The target is an HTH LytTR-type domain-containing protein from Sphingobacteriaceae: MSCATFQEVFSNNSGVVYQCDLESCFYVEFEGKRAKYSVRNLMQLKRKLDHFKIEEIFAVDSLNPSGVEIVTISTTNYCYILNPLQIIRFRELLDQTFFNLHVNQVLKDCLQYAVLA

The starting binder is a nanobody, numbered sequentially rather than by an antibody scheme: QVQLVESGGGSVQAGGSLRLSCAASGNTSSIRIMGWFRQGPGKEREGVASIRTIGGSTYYTDSVKGRFTISQDNAKNTIYLQMNSLKPEDTAMYFCAGAPRLTWEPLLPENYAYWGRGTQVTVSS

Computed backbone of the complex, before any changes:
């Protein structure tokens, strides 16, 4: 049985993020790769993606001749192999996701005060 | 209002190929995902493949992976299902469907709002 509160948080050409309130988790699809994230693991993914610097990920040198980066999520078997454009697109997906989650929380807080008042 | 029209069904021997087409008309800008579903005699309707209209992500049921390919031509508001290496168990009425919202379960019929009339595919041994 699917989650009745399963809601889209944000989508774009690169992917989509859903929130399941019942399970307190997120479902992330990025360029065909699908995975379930706890709040903590999603925050880890965002922090790791945010750590990349644009000038460094597009630089070609002998230490990274493939031009790809490997991103893993601790406590899981999730592994992403990302080129610089994928890093940018994944960051865009998550940045807007977190912005929408923040906006949604603010709206929820305001509506909760109105109902209780 | 959205109308979906399937074509390309027919009879073929096992191992053969067919290509299904589904043309959408009406308020097609509202469609965010389209897919193919099938229903065999006495069975429930099941998802076969679906595709997001923006971004083009595809989803397949396990039994058709590697044999079927869903694709789209957004300029014509049309999706296709290329069915290769057909088996008798693929025999079913195939339906085109569309939805105005994305879902984590893109192969569940319950998540789709618009439906075509279906086209019969028969695979003989």
């Amino acid at each position: 049985m699917s989650c009745a509160t399963f809601q889209e948080v944000f989508s774009n050409n690169s992917g989509v993020v859903y929130q399941c309130d019942l399970e307190s988790c997120f479902y992330v699809e990025f360029e065909g790769k699908r995975a379930k994230y706890s709040v903590r693991n999603l925050m880890q993914l965002k922090r790791k993606l945010d750590h990349f610097k644009i000038e460094e990920i597009f630089a070609v040198d002998s230490l990274n001749p493939s031009g790809v980066e490997i991103v893993t999520i601790s406590t899981t078997n999730y592994c992403y192999i990302l080129n610089p454009l994928q890093i940018i697109r994944f960051r865009e997906l998550l940045d807007q996701t977190f912005f929408n989650l923040h906006v949604n929380q603010v709206l929820k807080d305001c509506l909760q005060y109105a109902v209780l008042a | 209002q959205v109308q979906l029209v399937e074509s390309g069904g027919g009879s073929v021997q096992a191992g053969g190929s067919l290509r299904l087409s589904c043309a959408a008309s009406g308020n097609t800008s509202s469609i965010r995902i389209m897919g193919w579903f099938r229903q065999g005699p006495g069975k429930e309707r099941e998802g076969v493949a679906s595709i997001r209209t923006i971004g083009g992500s595809t989803y397949y049921t396990d039994s058709v992976k590697g044999r079927f390919t869903i694709s789209q031509d957004n300029a014509k508001n049309t999706i296709y299902l290329q069915m290769n290496s057909l088996k008798p168990e693929d025999t079913a009425m195939y339906f085109c469907a569309g939805a105005p919202r994305l879902t984590w379960e893109p192969l569940l019929p319950e998540n789709y709002a618009y439906w075509g009339r279906g086209t019969q595919v028969t695979v003989s041994s």

The site combines target strands, bearing Phe6, Glu8, Tyr18, Glu29 and Arg34, with loops bearing Asn13 and Glu31. The nanobody faces it with Arg32 in CDR1, Arg52 and Tyr59 in CDR2, and Leu102 through Glu105 in CDR3. Every structure and every effect on binding described here is computed, not measured.

## Position 105

What does aspartate in place of the binder's Glu105 do? It is predicted to be deleterious. Glutamate hydrogen-bonds to and rests against the target's Ser2, whereas the candidate has no reliable placement. Aspartate keeps the charge but may lack the reach.

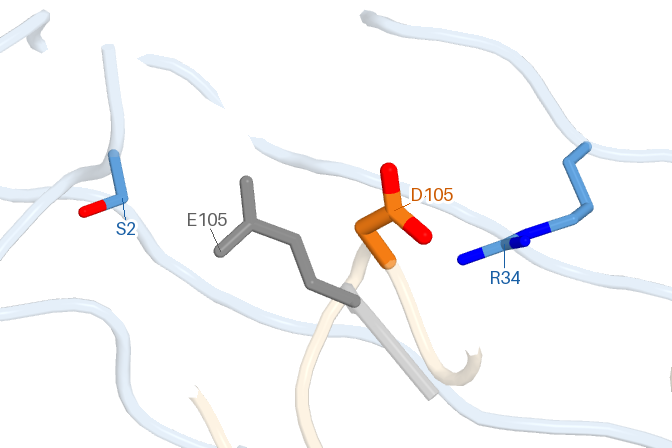
Aspartate replaces Glu105 near Ser2 and Arg34, with old side chain gray, new orange and target residues blue. Throughout, dashed lines are the polar contacts of just the one model drawn; a bond that most other predictions lack is treated as absent in the text.

## Positions 59 and 104

What about glutamate in place of Tyr59, with glutamine in place of Trp104? The modelled interaction gets weaker. Tyr59 hydrogen-bonds to the target's Glu29, and Trp104 lies against its Phe6, Tyr18, Tyr27, Val28 and Arg34. The candidate finds no dependable pose; charge repulsion, lost aromatic surface or both could be responsible.

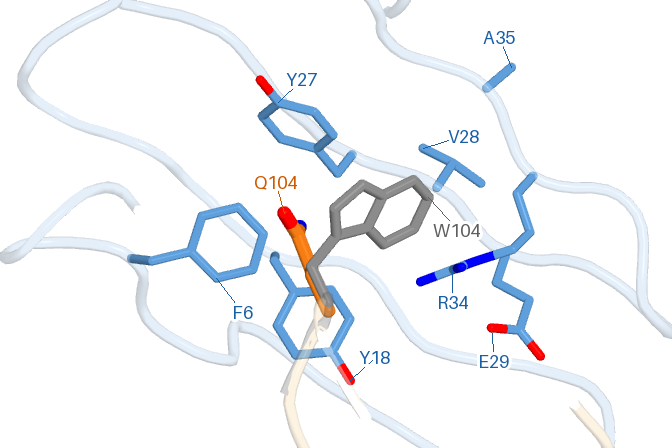
Glutamine replaces Trp104 near Phe6, Tyr18 and Arg34, overlaid on the earlier pose.

## Positions 103 and 105

Suppose we put serine in place of Thr103 and aspartate in place of Glu105? The candidate is less likely to bind, by the model. Thr103's backbone hydrogen bond to the target's Tyr18 and Glu105's bond to Ser2 give way to an uncertain arrangement. Aspartate alone is already unfavorable, so serine's share is unknown.

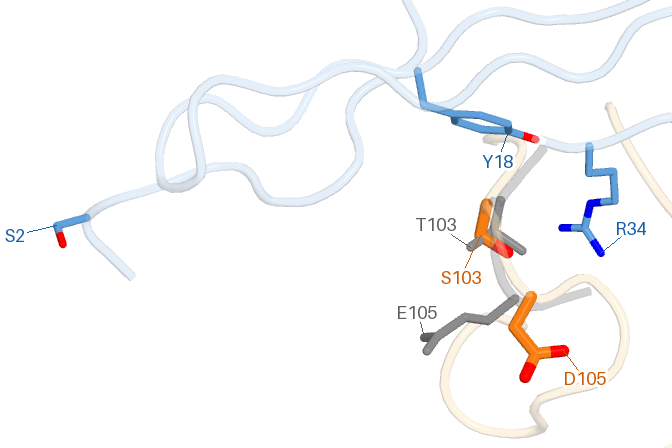
Serine and aspartate replace Thr103 and Glu105 near Ser2, Tyr18 and Arg34.

## Position 59

How does leucine in place of Tyr59 fare? The modelled interaction gets much stronger, making this the running best. The hydrogen bond to the target's Glu29 goes, but leucine packs against its Arg34, and the binder's Arg52 gains contact with Val16. A compact nonpolar group may suit the hydrocarbon stretch of Arg34 and let the loop settle.

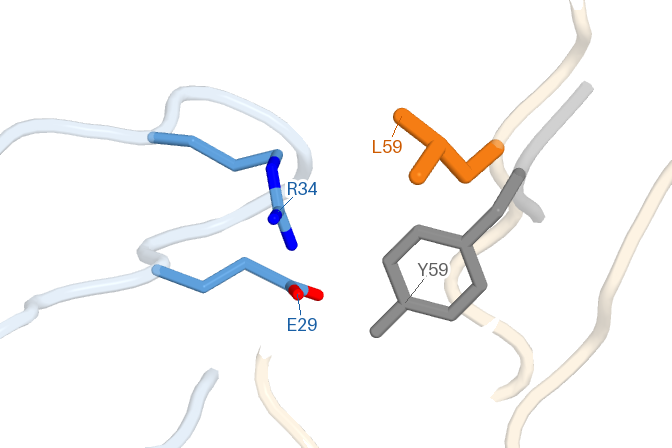
Leucine replaces Tyr59 beside Glu29 and Arg34.

## Position 104

With Leu59 carried forward, what does isoleucine in place of Trp104 do? It is predicted to be strongly deleterious. Tryptophan now touches the target's Glu29 and Ala35 besides its earlier partners, and its backbone hydrogen-bonds to Arg34. Isoleucine yields no trustworthy pose, suggesting that hydrophobicity alone cannot substitute for a broad ring.

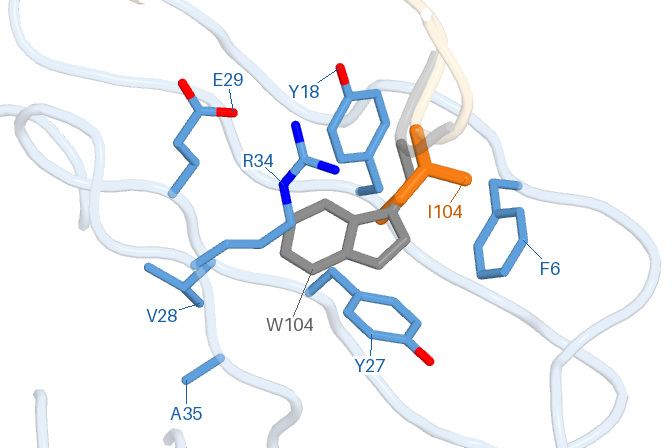
Isoleucine replaces Trp104 among Phe6, Tyr18, Tyr27 and Arg34.

## Position 102

What happens with tryptophan in place of Leu102? By the model, binding becomes far less likely. Leucine nestles against the target's Val16 and Tyr18, while the candidate cannot be placed with confidence. The space probably cannot take a large, rigid ring.

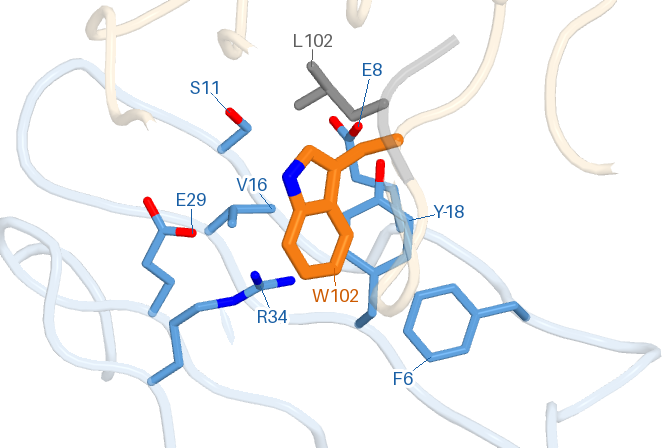
Tryptophan replaces Leu102 near Val16 and Tyr18.

## Positions 57 and 100

And tryptophan in place of Ser57, together with lysine in place of Pro100? The pair is predicted to be beneficial, and both pass into the running best. Serine hydrogen-bonds to the target's Glu29; tryptophan instead bonds to the Asn13 backbone and leans on Glu31. Position 100 makes no lasting target contact either way. Tryptophan is the visible explanation, but the two effects cannot be separated.

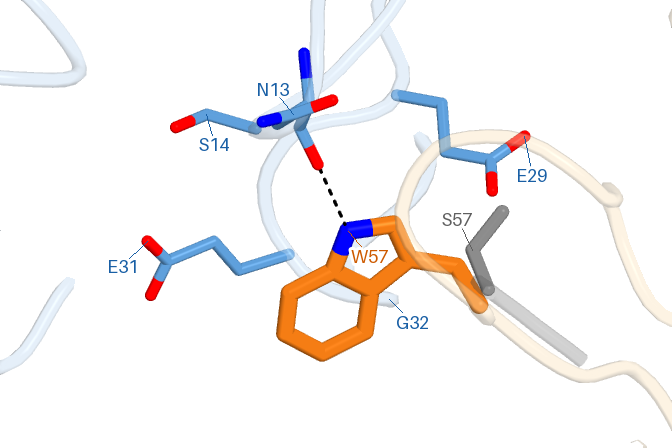
Tryptophan replaces Ser57 near Asn13, Glu29 and Glu31.

## Position 103

What follows from valine in place of Thr103? The modelled interaction gets much weaker. The backbone hydrogen bond to the target's Tyr18 survives, but the binder's Trp104 loses Glu29, and its Glu105 loses a contact with Phe6. Valine has threonine's shape without its hydroxyl, which may help position the loop.

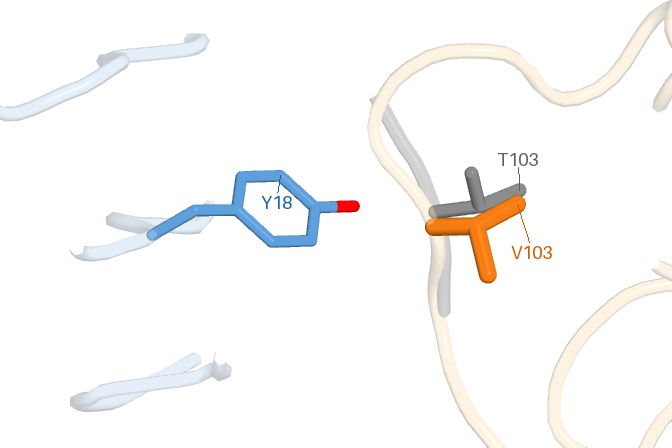
Valine replaces Thr103 beside Tyr18.

## Position 32

Where does leucine in place of Arg32 leave us? With a candidate far less likely to bind, by the model. Arginine forms a salt bridge with the target's Glu8 and a hydrogen bond to Ser11. Leucine's side chain can make neither, which plausibly explains why no convincing pose emerges.

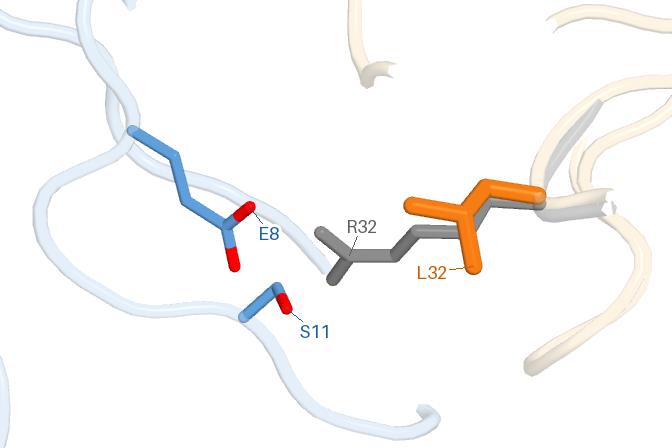
Leucine replaces Arg32 near Glu8 and Ser11, overlaid on the earlier pose.

## Position 57

What is the effect of leucine in place of Trp57? It is predicted to be highly deleterious. Tryptophan bonds to the target's Asn13 backbone and packs against Glu31; with leucine, the complex is poorly defined. Both serine and tryptophan can donate a side-chain hydrogen bond, and this polar spot may need one.

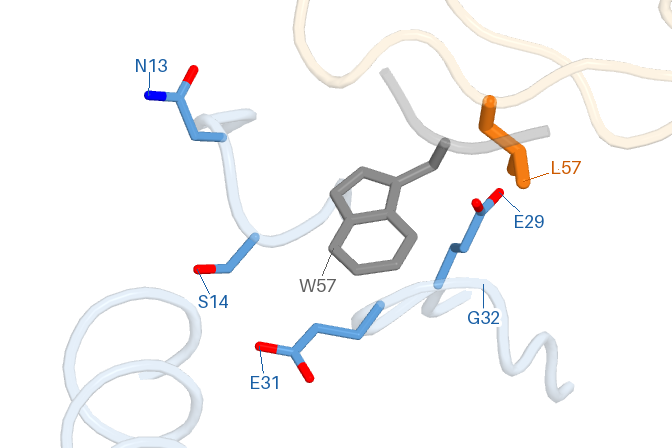
Leucine replaces Trp57 near Asn13 and Glu31.

## Position 54

What comes of leucine in place of Ile54? The modelled interaction gets stronger, and this becomes the running best. Isoleucine touches the target's Asn13; leucine also reaches Asn12, while the binder's Leu102 picks up Glu8. Moving the branch farther from the backbone seems to improve the fit against this turn.

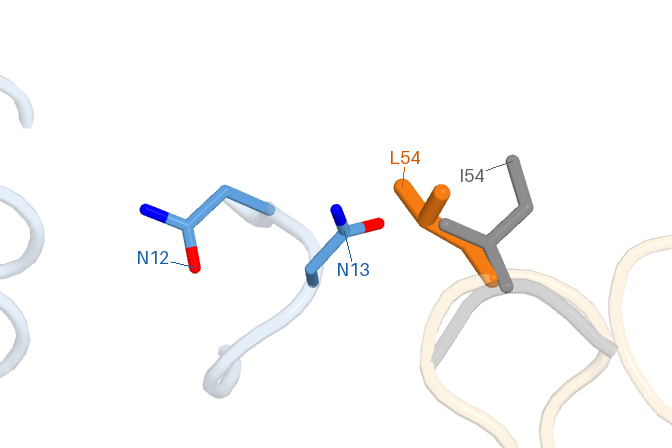
Leucine replaces Ile54 beside Asn12 and Asn13.

## Position 52

How does the interface respond to glutamate in place of Arg52? Binding is much less likely, by the model. Arginine hydrogen-bonds to the target's Asn12 backbone and lies against Gly15, whereas the candidate has no settled position. Glutamate is shorter, negative and unable to donate that bond, any of which could matter.

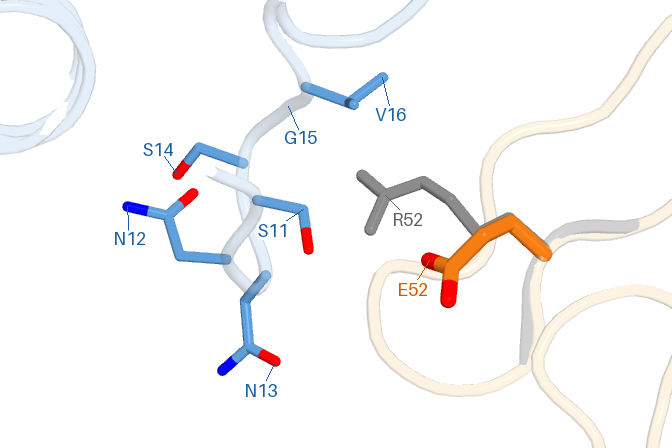
Glutamate replaces Arg52 near Asn12 and Gly15, overlaid on the earlier pose.

## Position 54 again

What about methionine in place of Leu54? It is predicted to be neutral, so leucine stays. Methionine keeps the contacts with the target's Asn12 and Asn13 and adds Ser11. Its flexibility may offset the added contact: touching more of the target need not help.

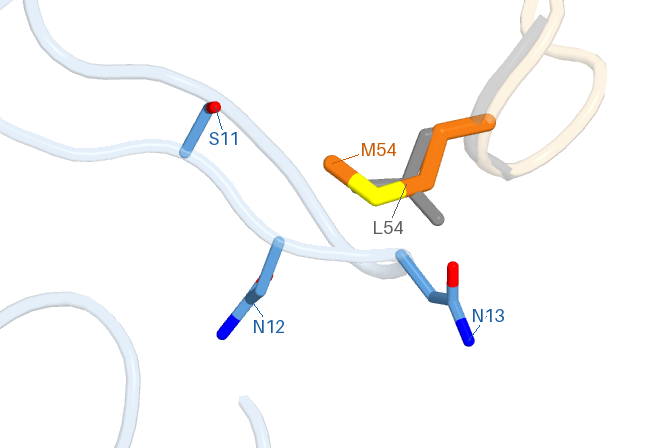
Methionine replaces Leu54 beside Ser11, Asn12 and Asn13.

## Position 55

What does methionine in place of Gly55 bring? The modelled interaction gets far weaker. Glycine only grazes the target's Asn13, so lost contact hardly explains the candidate's uncertain placement. A side chain may crowd the target, or the binder's loop may need backbone angles that favor glycine.

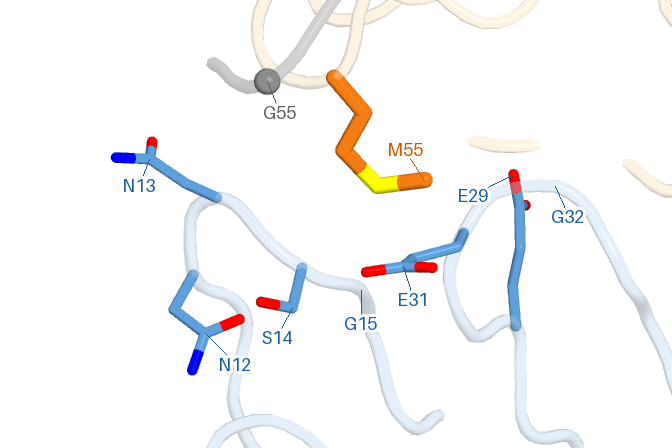
Methionine replaces Gly55 near Asn13 and Glu31.

## Position 104 again

With Leu54, Trp57 and Lys100 now present, how does isoleucine in place of Trp104 fare? Again it is predicted to be strongly deleterious. Tryptophan's wide footprint on the target, including Phe6, Tyr18 and Arg34, gives way to no credible pose. The gains elsewhere apparently cannot compensate.

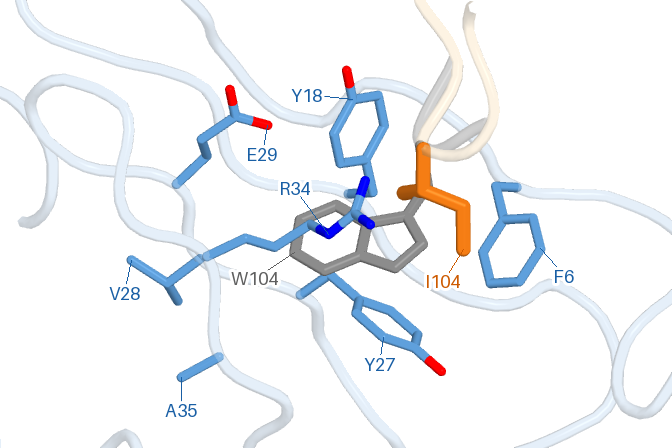
Isoleucine replaces Trp104 among Phe6, Tyr18, Val28 and Arg34.

## Position 57 again

What happens with glycine in place of Trp57? By the model, the candidate is far less likely to bind. Tryptophan bonds to the target's Asn13 backbone and now covers both Glu31 and Gly32; glycine leaves the pose unresolved. Like leucine, it lacks a side-chain donor, and it may also loosen the loop.

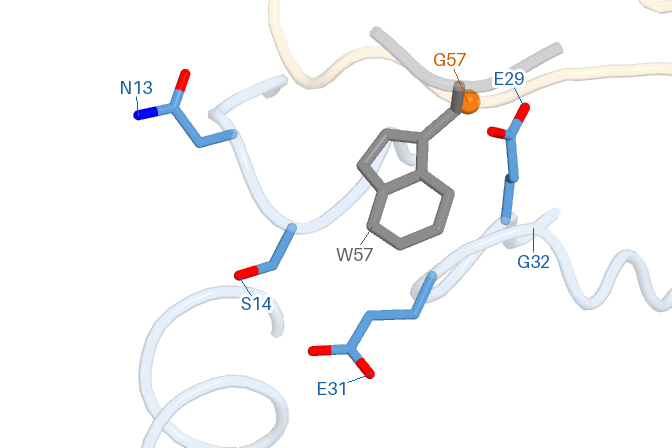
Glycine replaces Trp57 near Asn13, Glu31 and Gly32.

## What the target wants

The best design overall carries Leu54, Trp57, Leu59 and Lys100. It has a confidently modelled interface and is predicted to be far more likely to bind than the starting nanobody: QVQLVESGGGSVQAGGSLRLSCAASGNTSSIRIMGWFRQGPGKEREGVASIRTLGGWTLYTDSVKGRFTISQDNAKNTIYLQMNSLKPEDTAMYFCAGAKRLTWEPLLPENYAYWGRGTQVTVSS

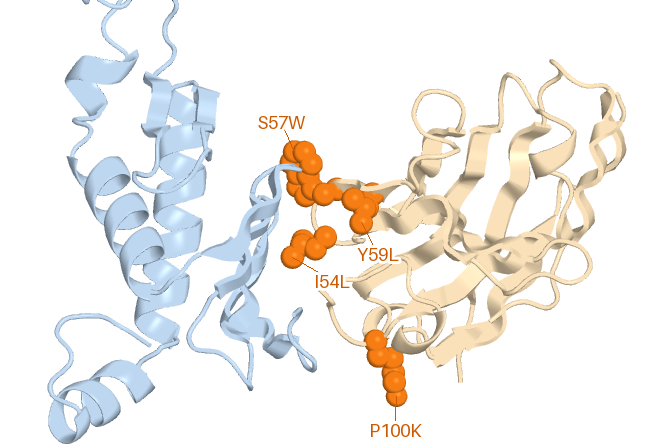
The final complex shows the target pale blue, the binder pale orange and the changed side chains as orange spheres.

The predictions favor a broad aromatic anchor, the binder's Trp104, on the target's strands around Phe6, Tyr18 and Arg34. Beside it they favor a modest nonpolar Leu102, the hydroxyl-bearing Thr103 and the longer acid, glutamate, at 105. Binder arginines 32 and 52 supply the polar links to the target's Glu8, Ser11 and Asn12.

In CDR2, they favor leucine at 59 against the target's Arg34, leucine or methionine at 54 against Asn12 and Asn13, and tryptophan at 57, which both packs and hydrogen-bonds. Lys100's contribution remains unknown. They argue against shrinking either tryptophan, adding bulk at 55 or 102, putting valine at 103 or aspartate at 105, and removing or reversing the charge of either arginine.